Researcher: The target is the invasion-associated protein from Mycobacteriaceae, and the binder is a nanobody, numbered sequentially along its chain.

Target sequence: MIRRAGSQMGVPYSWGGGSLQGPSKGVDSGANTVGFDCSGLVRYAFAGVGVLIPRFSGDQYNAGRHVPPAEAKRGDLIFYGPGGGQHVTLYLGNGQMLEASGSAGKVTVSPVRKAGMTPFVTRIIEY

Starting nanobody: QVQLQESGGGLVQAGGSLRLSCAVSGSFSSIIDTDWYRQAPGKQRELVASLHHSGSTAYADSVKGRFTITRDNAKNTVYLQMNSLKPEDTAVYYCHADVSDRRRPGSETDYWGQGTQVTVSS

Modelled complex:
């Protein structure tokens, strides 16, 4: 699923965008942009391995096992804001994460940010 | 504020069908996703079916081929057609909506209905 999400590098950020099949038009500010928002990208990635996770990042936070950030592994989900409701990213290992970033305007790889991070990462797939 | 009202639940024999309805009302800008969850006694709530505003649908493996989620935009109503029901489908079914939090990227507000009981007898 990480390779599937990584194939979307450079795809525009679109609020409410992202279907299980690929980028889509969003809603409101994203209505004219084909792309992904943060939770849409992650959901698209997991669909590639036959795993259905919720659309709302706050529900994604609770869709797997909570793991301390120090024990995070490649493929874990990193969340931001109260209850994970503000942002979600896909951990790549080595302090890097893949995200649909509103500030960058696109799907990109970023260093893991600690500010605003939830107390746990979420492991959807055990390996 | 968004209100979700489920209807259509009840008691049905195995092999039977039910159609659940979720009427969406209130003041909101845009709905990103409308979903059905279910929760059986003593179990965690699970996502059953999902409908993205683009028309894309998704289903839990346990219900694929038997359940269909659809939307009537004129009525602001989402339906879950449940066919070939099994005793294992017995649960409270909840409608859920993921609603755009105005213009704030990465921020959503979700809303839940009060649930409707589906009981499948063998």
């Amino acid at each position: 699923m990480i390779r599937r999400a990584g194939s979307q590098m450079g795809v525009p950020y679109s609020w409410g965008g992202g279907s299980l099949q690929g980028p889509s038009k969003g809603v409101d500010s994203g209505a004219n942009t084909v792309g992904f928002d943060c939770s849409g990208l992650v959901r698209y990635a997991f669909a590639g391995v036959g795993v259905l996770i919720p659309r709302f990042s706050g529900d994604q936070y609770n869709a797997g096992r909570h793991v301390p950030p120090a024990e995070a592994k490649r493929g874990d989900l990193i969340f931001y804001g109260p209850g994970g409701g503000q942002h979600v990213t896909l951990y790549l290992g080595n302090g890097q994460m893949l995200e649909a970033s509103g500030s960058a305007g696109k799907v990109t790889v970023s260093p893991v940010r600690k500010a605003g991070m939830t107390p746990f990462v979420t492991r959807i797939i055990e390996y | 504020q968004v209100q979700l009202q489920e209807s259509g639940g009840g008691l049905v024999q195995a092999g039977g069908s039910l159609r659940l309805s979720c009427a969406v009302s209130g003041s909101f800008s845009s709905i990103i996703d409308t979903d059905w969850y279910r929760q059986a006694p003593g179990k965690q709530r699970e996502l059953v079916a999902s409908l993205h505003h683009s028309g894309s649908t998704a289903y839990a493996d346990s219900v694929k081929g038997r359940f269909t989620i659809t939307r009537d935009n004129a009525k602001n109503t989402v339906y879950l057609q449940m066919n070939s029901l099994k005793p294992e489908d017995t649960a409270v079914y909840y409608c859920h909506a993921d609603v755009s939090d105005r213009r704030r990227p990465g921020s959503e507000t979700d809303y839940w209905g009060q649930g409707t009981q589906v009981t499948v007898s063998s």

Modeller: All structures and binding effects here are computed and would need confirming by experiment.

Researcher: The first candidate combines Ser29Glu in CDR1 with Ser100Gly and Pro105Leu in CDR3. Both serines hydrogen-bond to target Asp28, Ser100 also to target Trp15, and Pro105 has no stable contact. How do you rate it?

Modeller: Very harmful, most likely. No reliable binding arrangement emerges. Glutamate may repel target Asp28, and glycine lacks serine's hydroxyl, but their effects cannot be separated.

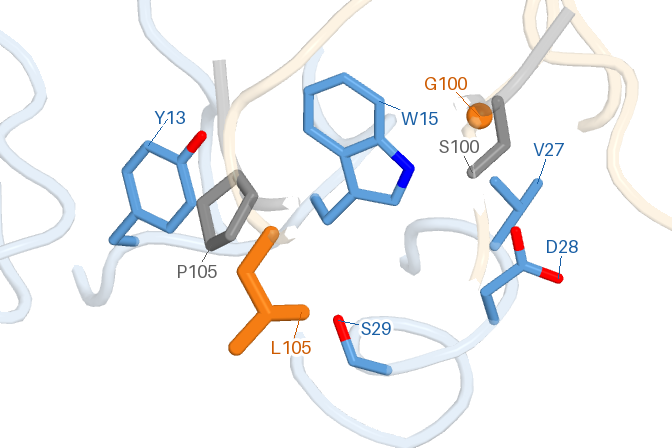
Ser100Gly and Pro105Leu, with target Trp15 and Asp28; old side chains are gray, new ones orange and target residues blue. These views use one predicted model apiece and draw its polar contacts as dashes; the description keeps to bonds found in a majority of the models.

Researcher: Binder Asp98, in CDR3, rests against target Phe56. After Asp98Glu, is binding more or less avid?

Modeller: Apparently neither; predicted binding looks unchanged. The longer acid still meets target Phe56, with small gains and losses elsewhere. The starting design remains the reference.

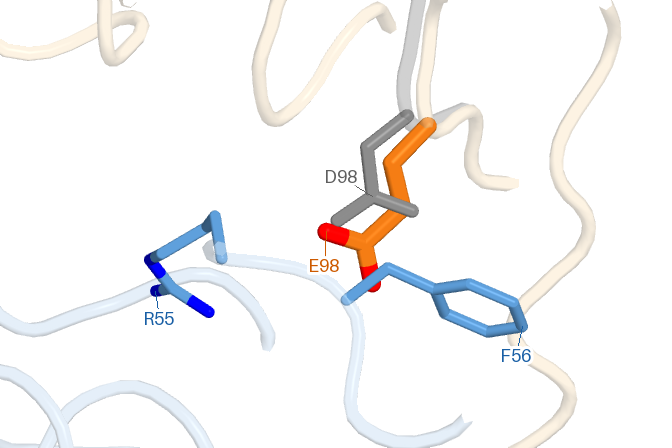
Asp98Glu, with target Arg55 and Phe56.

Researcher: Binder Glu108, in CDR3, lies against target Trp15 and Phe56, close to Asp37. Is Glu108Arg predicted to strengthen or weaken binding?

Modeller: Predicted to strengthen it greatly, making this the reference. Arginine keeps both aromatic contacts, forms a salt bridge with target Asp37 and hydrogen-bonds to Ser39. Turning repulsion into attraction probably outweighs its closeness to the target's positive Arg55.

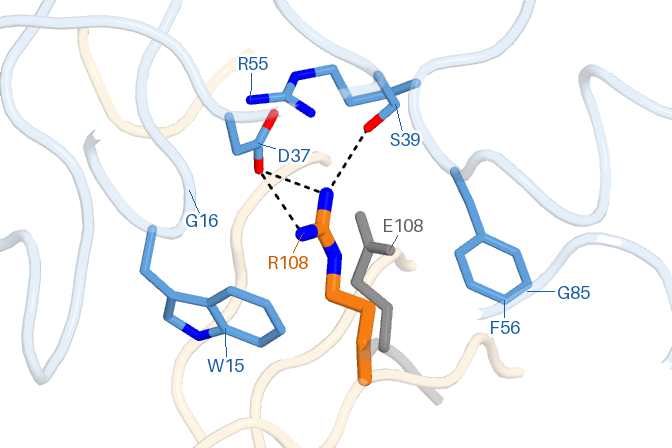
Glu108Arg, with target Trp15, Asp37, Ser39 and Phe56.

Researcher: Binder Ala58, in CDR2, touches target Leu20 and Leu52, while binder Arg108 holds that salt bridge. With Ala58His and Arg108Phe, would binding suffer?

Modeller: Yes, predicted binding would suffer badly, and the complex cannot be modelled with confidence. Phenylalanine cannot form the bridge, and histidine may crowd the leucines.

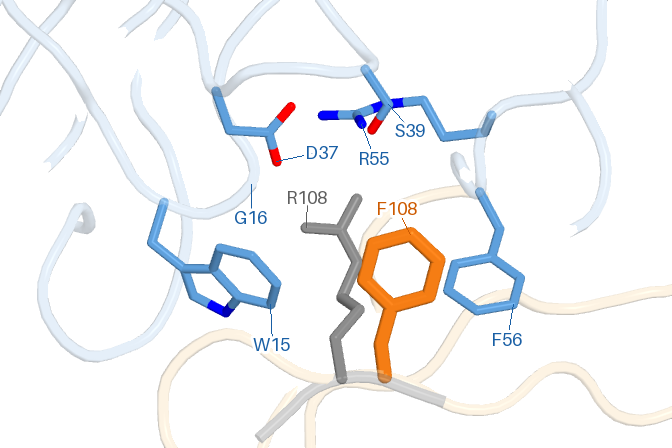
Arg108Phe, with target Trp15, Asp37 and Phe56.

Researcher: Now pair Arg108Phe with Asp110Glu. Binder Asp110, in CDR3, touches target Phe56 near Asp59. Does this weaken binding?

Modeller: Yes, it is predicted to. Phe108 lies against target Trp15, Arg55 and Phe56, but that apparently does not replace the salt bridge. Glu110 keeps a negative charge near target Asp59, which loses its hydrogen bond to binder His96.

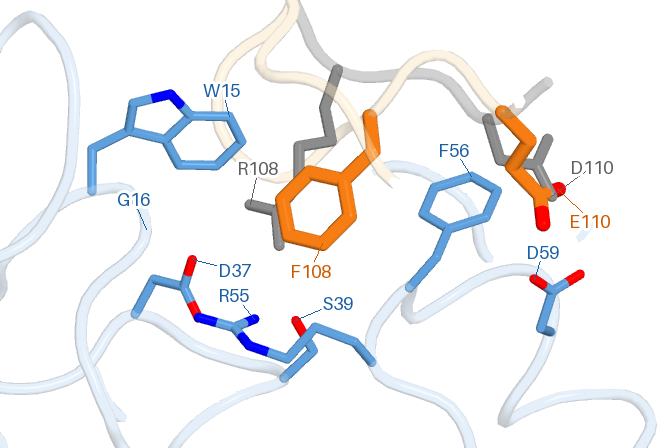
Arg108Phe and Asp110Glu, with target Asp37, Phe56 and Asp59.

Researcher: Binder Asp33, in CDR1, forms a salt bridge with target Arg43 and touches Arg55; binder Asp110 still neighbours target Asp59. Would ordering Asp33Asn with Asp110Ala give me a better binder?

Modeller: Yes, a better predicted binder, and the new reference. Asn33 gives up the bridge but still touches target Arg55. Ala110 keeps target Phe56 without repelling Asp59, which may explain the gain, though neither mutation appears alone.

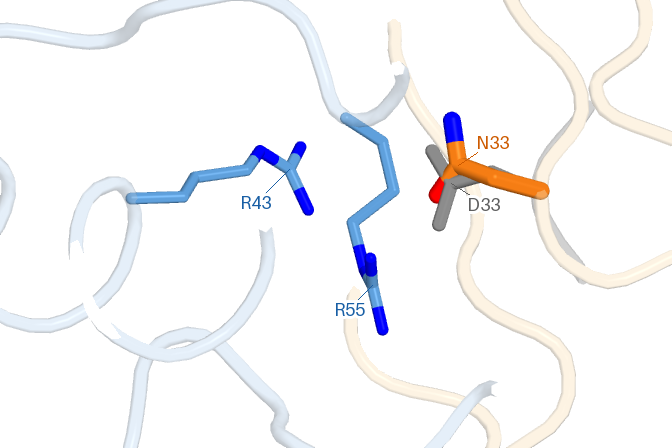
Asp33Asn, with target Arg43 and Arg55.

Researcher: Binder Ile32, in CDR1, sits against target Gly16 and Val27, and binder Arg108 pairs with target Asp37. Rate Ile32Leu with Arg108Phe.

Modeller: Severely harmful, most likely, with no dependable placement on the target. Leucine's different branching may fit poorly, compounding the loss of arginine's charge.

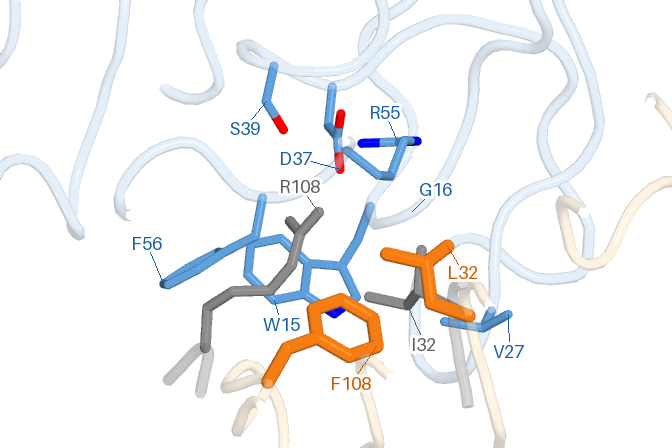
Arg108Phe and Ile32Leu, with target Gly16, Val27 and Asp37.

Researcher: Binder Ser30, in CDR1, touches target Val27 and hydrogen-bonds to Asp28. Binder Arg102, in CDR3, forms a salt bridge with that aspartate. After Ser30Ile and Arg102Glu, is binding more or less avid?

Modeller: Less avid, the prediction suggests. Ile30 keeps target Val27 but loses the hydrogen bond, and Glu102 brings negative charge to target Asp28. Both probably count against it.

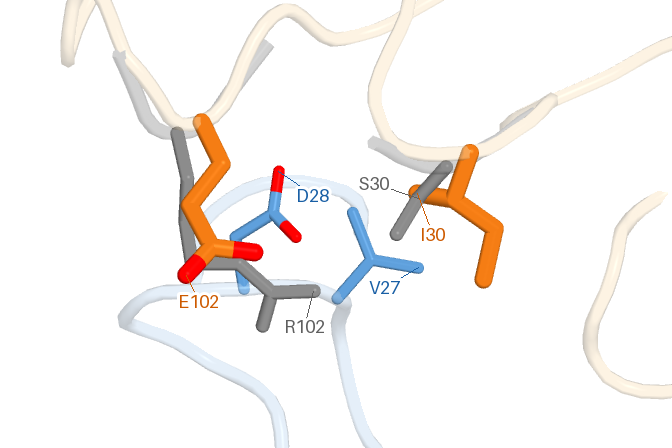
Ser30Ile and Arg102Glu, with target Val27 and Asp28.

Researcher: Binder Ser100 hydrogen-bonds to target Trp15 and Asp28, while binder Asp101 only grazes Asp28. Should Ser100Leu with Asp101Glu strengthen or weaken binding?

Modeller: It is predicted to weaken it greatly. Leu100 touches both target residues without hydrogen-bonding, Glu101 makes no lasting contact, and binder Arg102 stops resting on target Asp28. The missing hydroxyl is the likeliest cause.

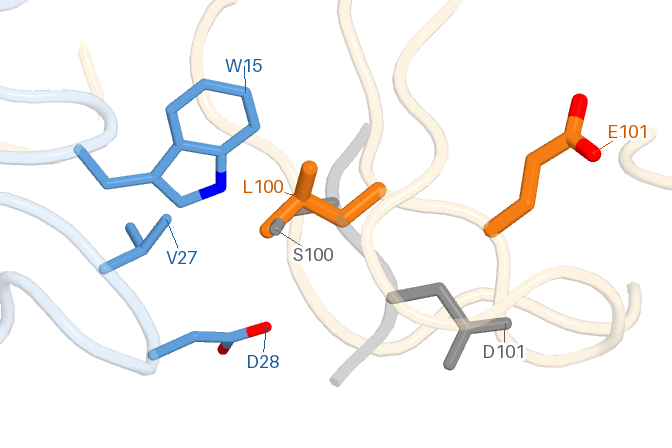
Ser100Leu and Asp101Glu, with target Trp15 and Asp28.

Researcher: Suppose Ser100Leu comes with Ser107Phe instead. Binder Ser107, in CDR3, just brushes target Trp15. Would binding suffer?

Modeller: Yes, heavily, by prediction. Phe107 finds no consistent partner. Leu100 touches target Trp15, Val27 and Asp28, again suggesting that hydrophobic bulk is no substitute for serine's hydrogen bonds.

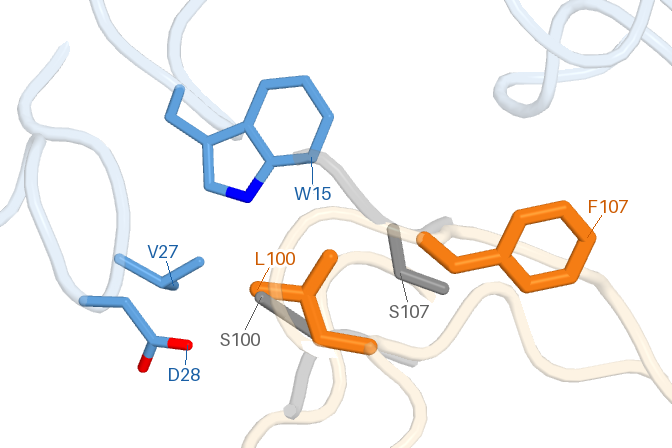
Ser100Leu and Ser107Phe, with target Trp15, Val27 and Asp28.

Researcher: Binder Asp98 still rests on target Phe56. Does Asp98Tyr weaken binding?

Modeller: No, predicted binding looks unaffected, and the reference stays. Tyrosine reaches target Arg55 as well as Phe56, but binder Arg108 loses target Ser39 and Phe56, perhaps cancelling any benefit.

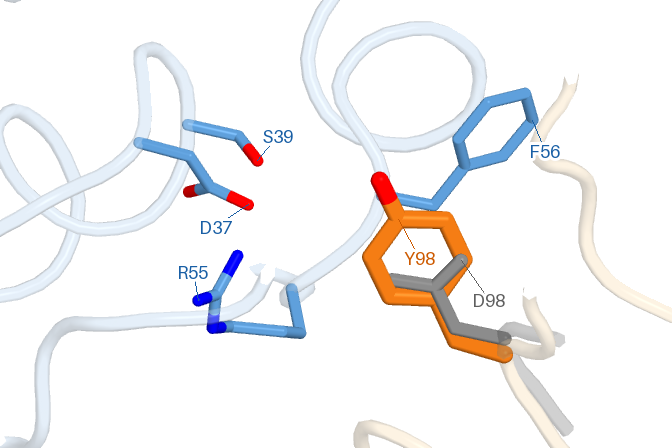
Asp98Tyr, with target Ser39, Arg55 and Phe56.

Researcher: Binder Ser100 bonds to target Trp15 and Asp28, and binder Arg108 to target Asp37 and Ser39. Would ordering Ser100Ile with Arg108Tyr give me a better binder?

Modeller: No, a much worse one is expected. Ile100 merely touches target Trp15. Tyr108 hydrogen-bonds to target Asp37 and Arg55, but has no positive charge. Losing serine's bonds and the salt bridge together is plausibly too costly.

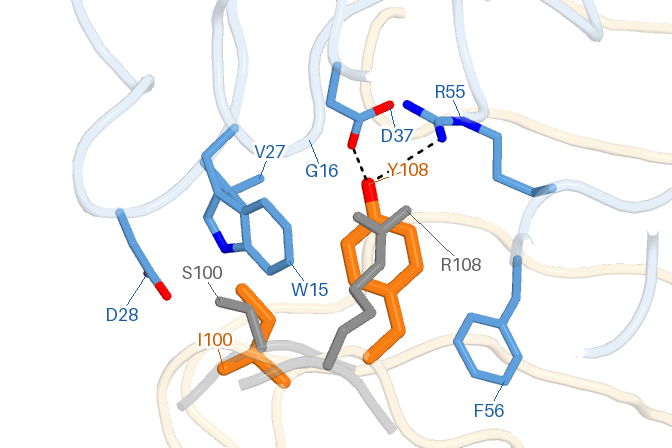
Arg108Tyr and Ser100Ile, with target Trp15, Asp28, Asp37 and Arg55.

Researcher: Binder Ala58 now touches only target Leu52, binder Asp98 meets target Phe56, and binder Pro105 has no regular partner. Rate Ala58Gly, Asp98Tyr and Pro105Gly together.

Modeller: Beneficial, most likely, so this becomes the reference. Gly58 skims target Leu20 and Leu52, Tyr98 lies against target Arg55 and Phe56, and Gly105 stays unengaged. Binder Arg108 trades its hydrogen bond to target Ser39 for one to Tyr13. Asp98Tyr alone was neutral, so the glycines may help by letting the loops settle, but the contacts do not clearly explain the gain.

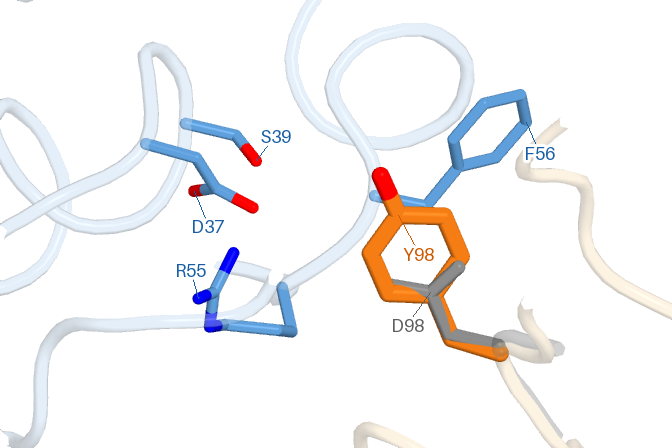
Asp98Tyr, with target Arg55 and Phe56.

Researcher: Binder Ile32 contacts target Gly16, Val27 and Arg55. Binder Ser50, in CDR2, hydrogen-bonds to target Arg43. After Ile32Val and Ser50Arg, is binding more or less avid?

Modeller: Far less avid, it seems; the prediction yields no trustworthy complex. Arg50 would put a bulky positive group near target Arg43, and the shorter valine may leave a gap.

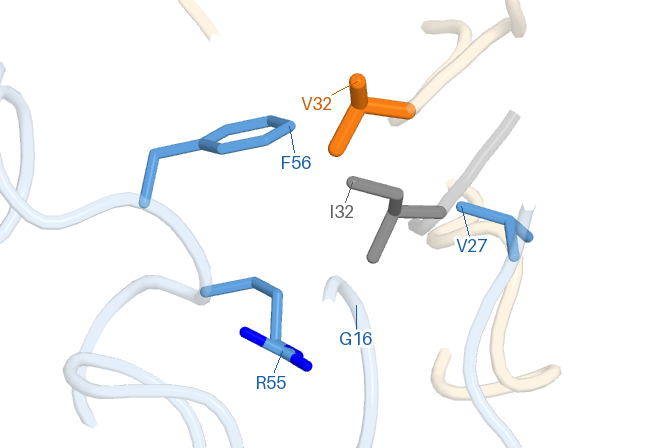
Ile32Val, with target Gly16, Val27 and Arg55.

Researcher: Binder Ser56, in CDR2, touches target Ser19 and hydrogen-bonds to Gln21 and the Leu20 backbone. Binder Arg108 engages target Tyr13, Trp15 and Asp37. Should Ser56Leu with Arg108Gly strengthen or weaken binding?

Modeller: It is predicted to weaken it. Leu56 keeps only target Ser19, and Gly108 hardly reaches target Trp15 and Phe56. A new salt bridge from binder Asp35 to target Arg43 apparently cannot offset the lost polar contacts.

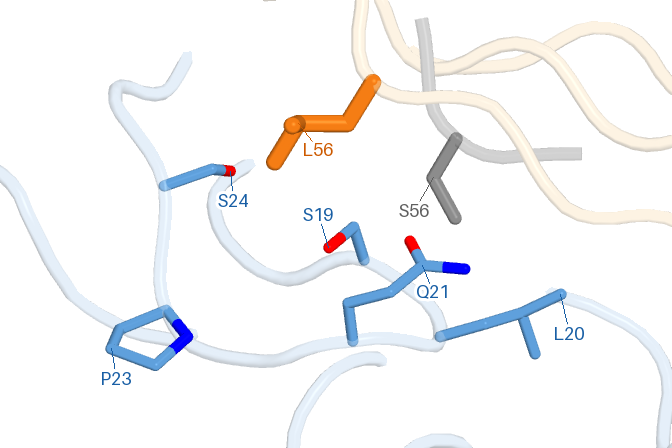
Ser56Leu, with target Ser19, Leu20 and Gln21.

Researcher: Which design comes out best?

Modeller: The one carrying Asp33Asn, Ala58Gly, Asp98Tyr, Pro105Gly, Glu108Arg and Asp110Ala. Its interface is modelled confidently, and its predicted binding is far better than at the start.

Its sequence: QVQLQESGGGLVQAGGSLRLSCAVSGSFSSIINTDWYRQAPGKQRELVASLHHSGSTGYADSVKGRFTITRDNAKNTVYLQMNSLKPEDTAVYYCHAYVSDRRRGGSRTAYWGQGTQVTVSS

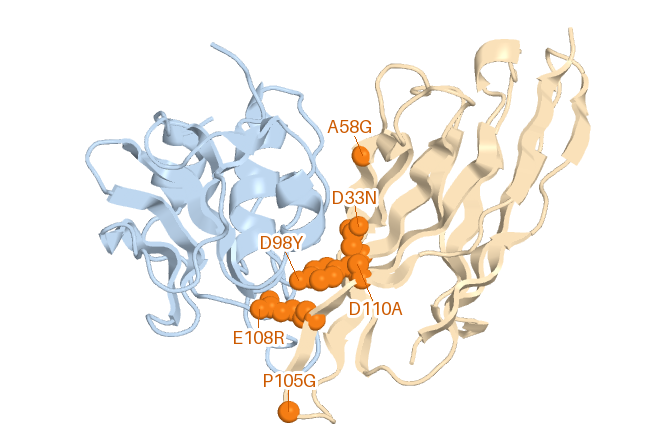
The final complex, with the target pale blue, the binder pale orange and side chains differing from the start as orange spheres.

Researcher: What does this target want from a binder?

Modeller: Most clearly, the predictions favor arginine at binder position 108, lying against target Trp15 and pairing with Asp37. They also favor small hydrogen-bonding side chains: binder Ser30 and Ser100 at target Asp28, Ser50 at target Arg43, and Ser56 at the target's Leu20–Gln21 loop. Binder Ile32 against target Val27 and binder Arg102 beside target Asp28 look worth keeping. Beside target Phe56, binder position 98 tolerates an acid or tyrosine, while 110 seems to prefer something small and neutral.

The predictions disfavor acids facing target Asp28, Asp37 or Asp59, hydrophobic replacements for those serines, an uncharged residue at binder position 108, and bulk at binder positions 50 and 58. Apart from Glu108Arg and the mutations at 98, these lessons come from combined mutations, so each position's share remains uncertain.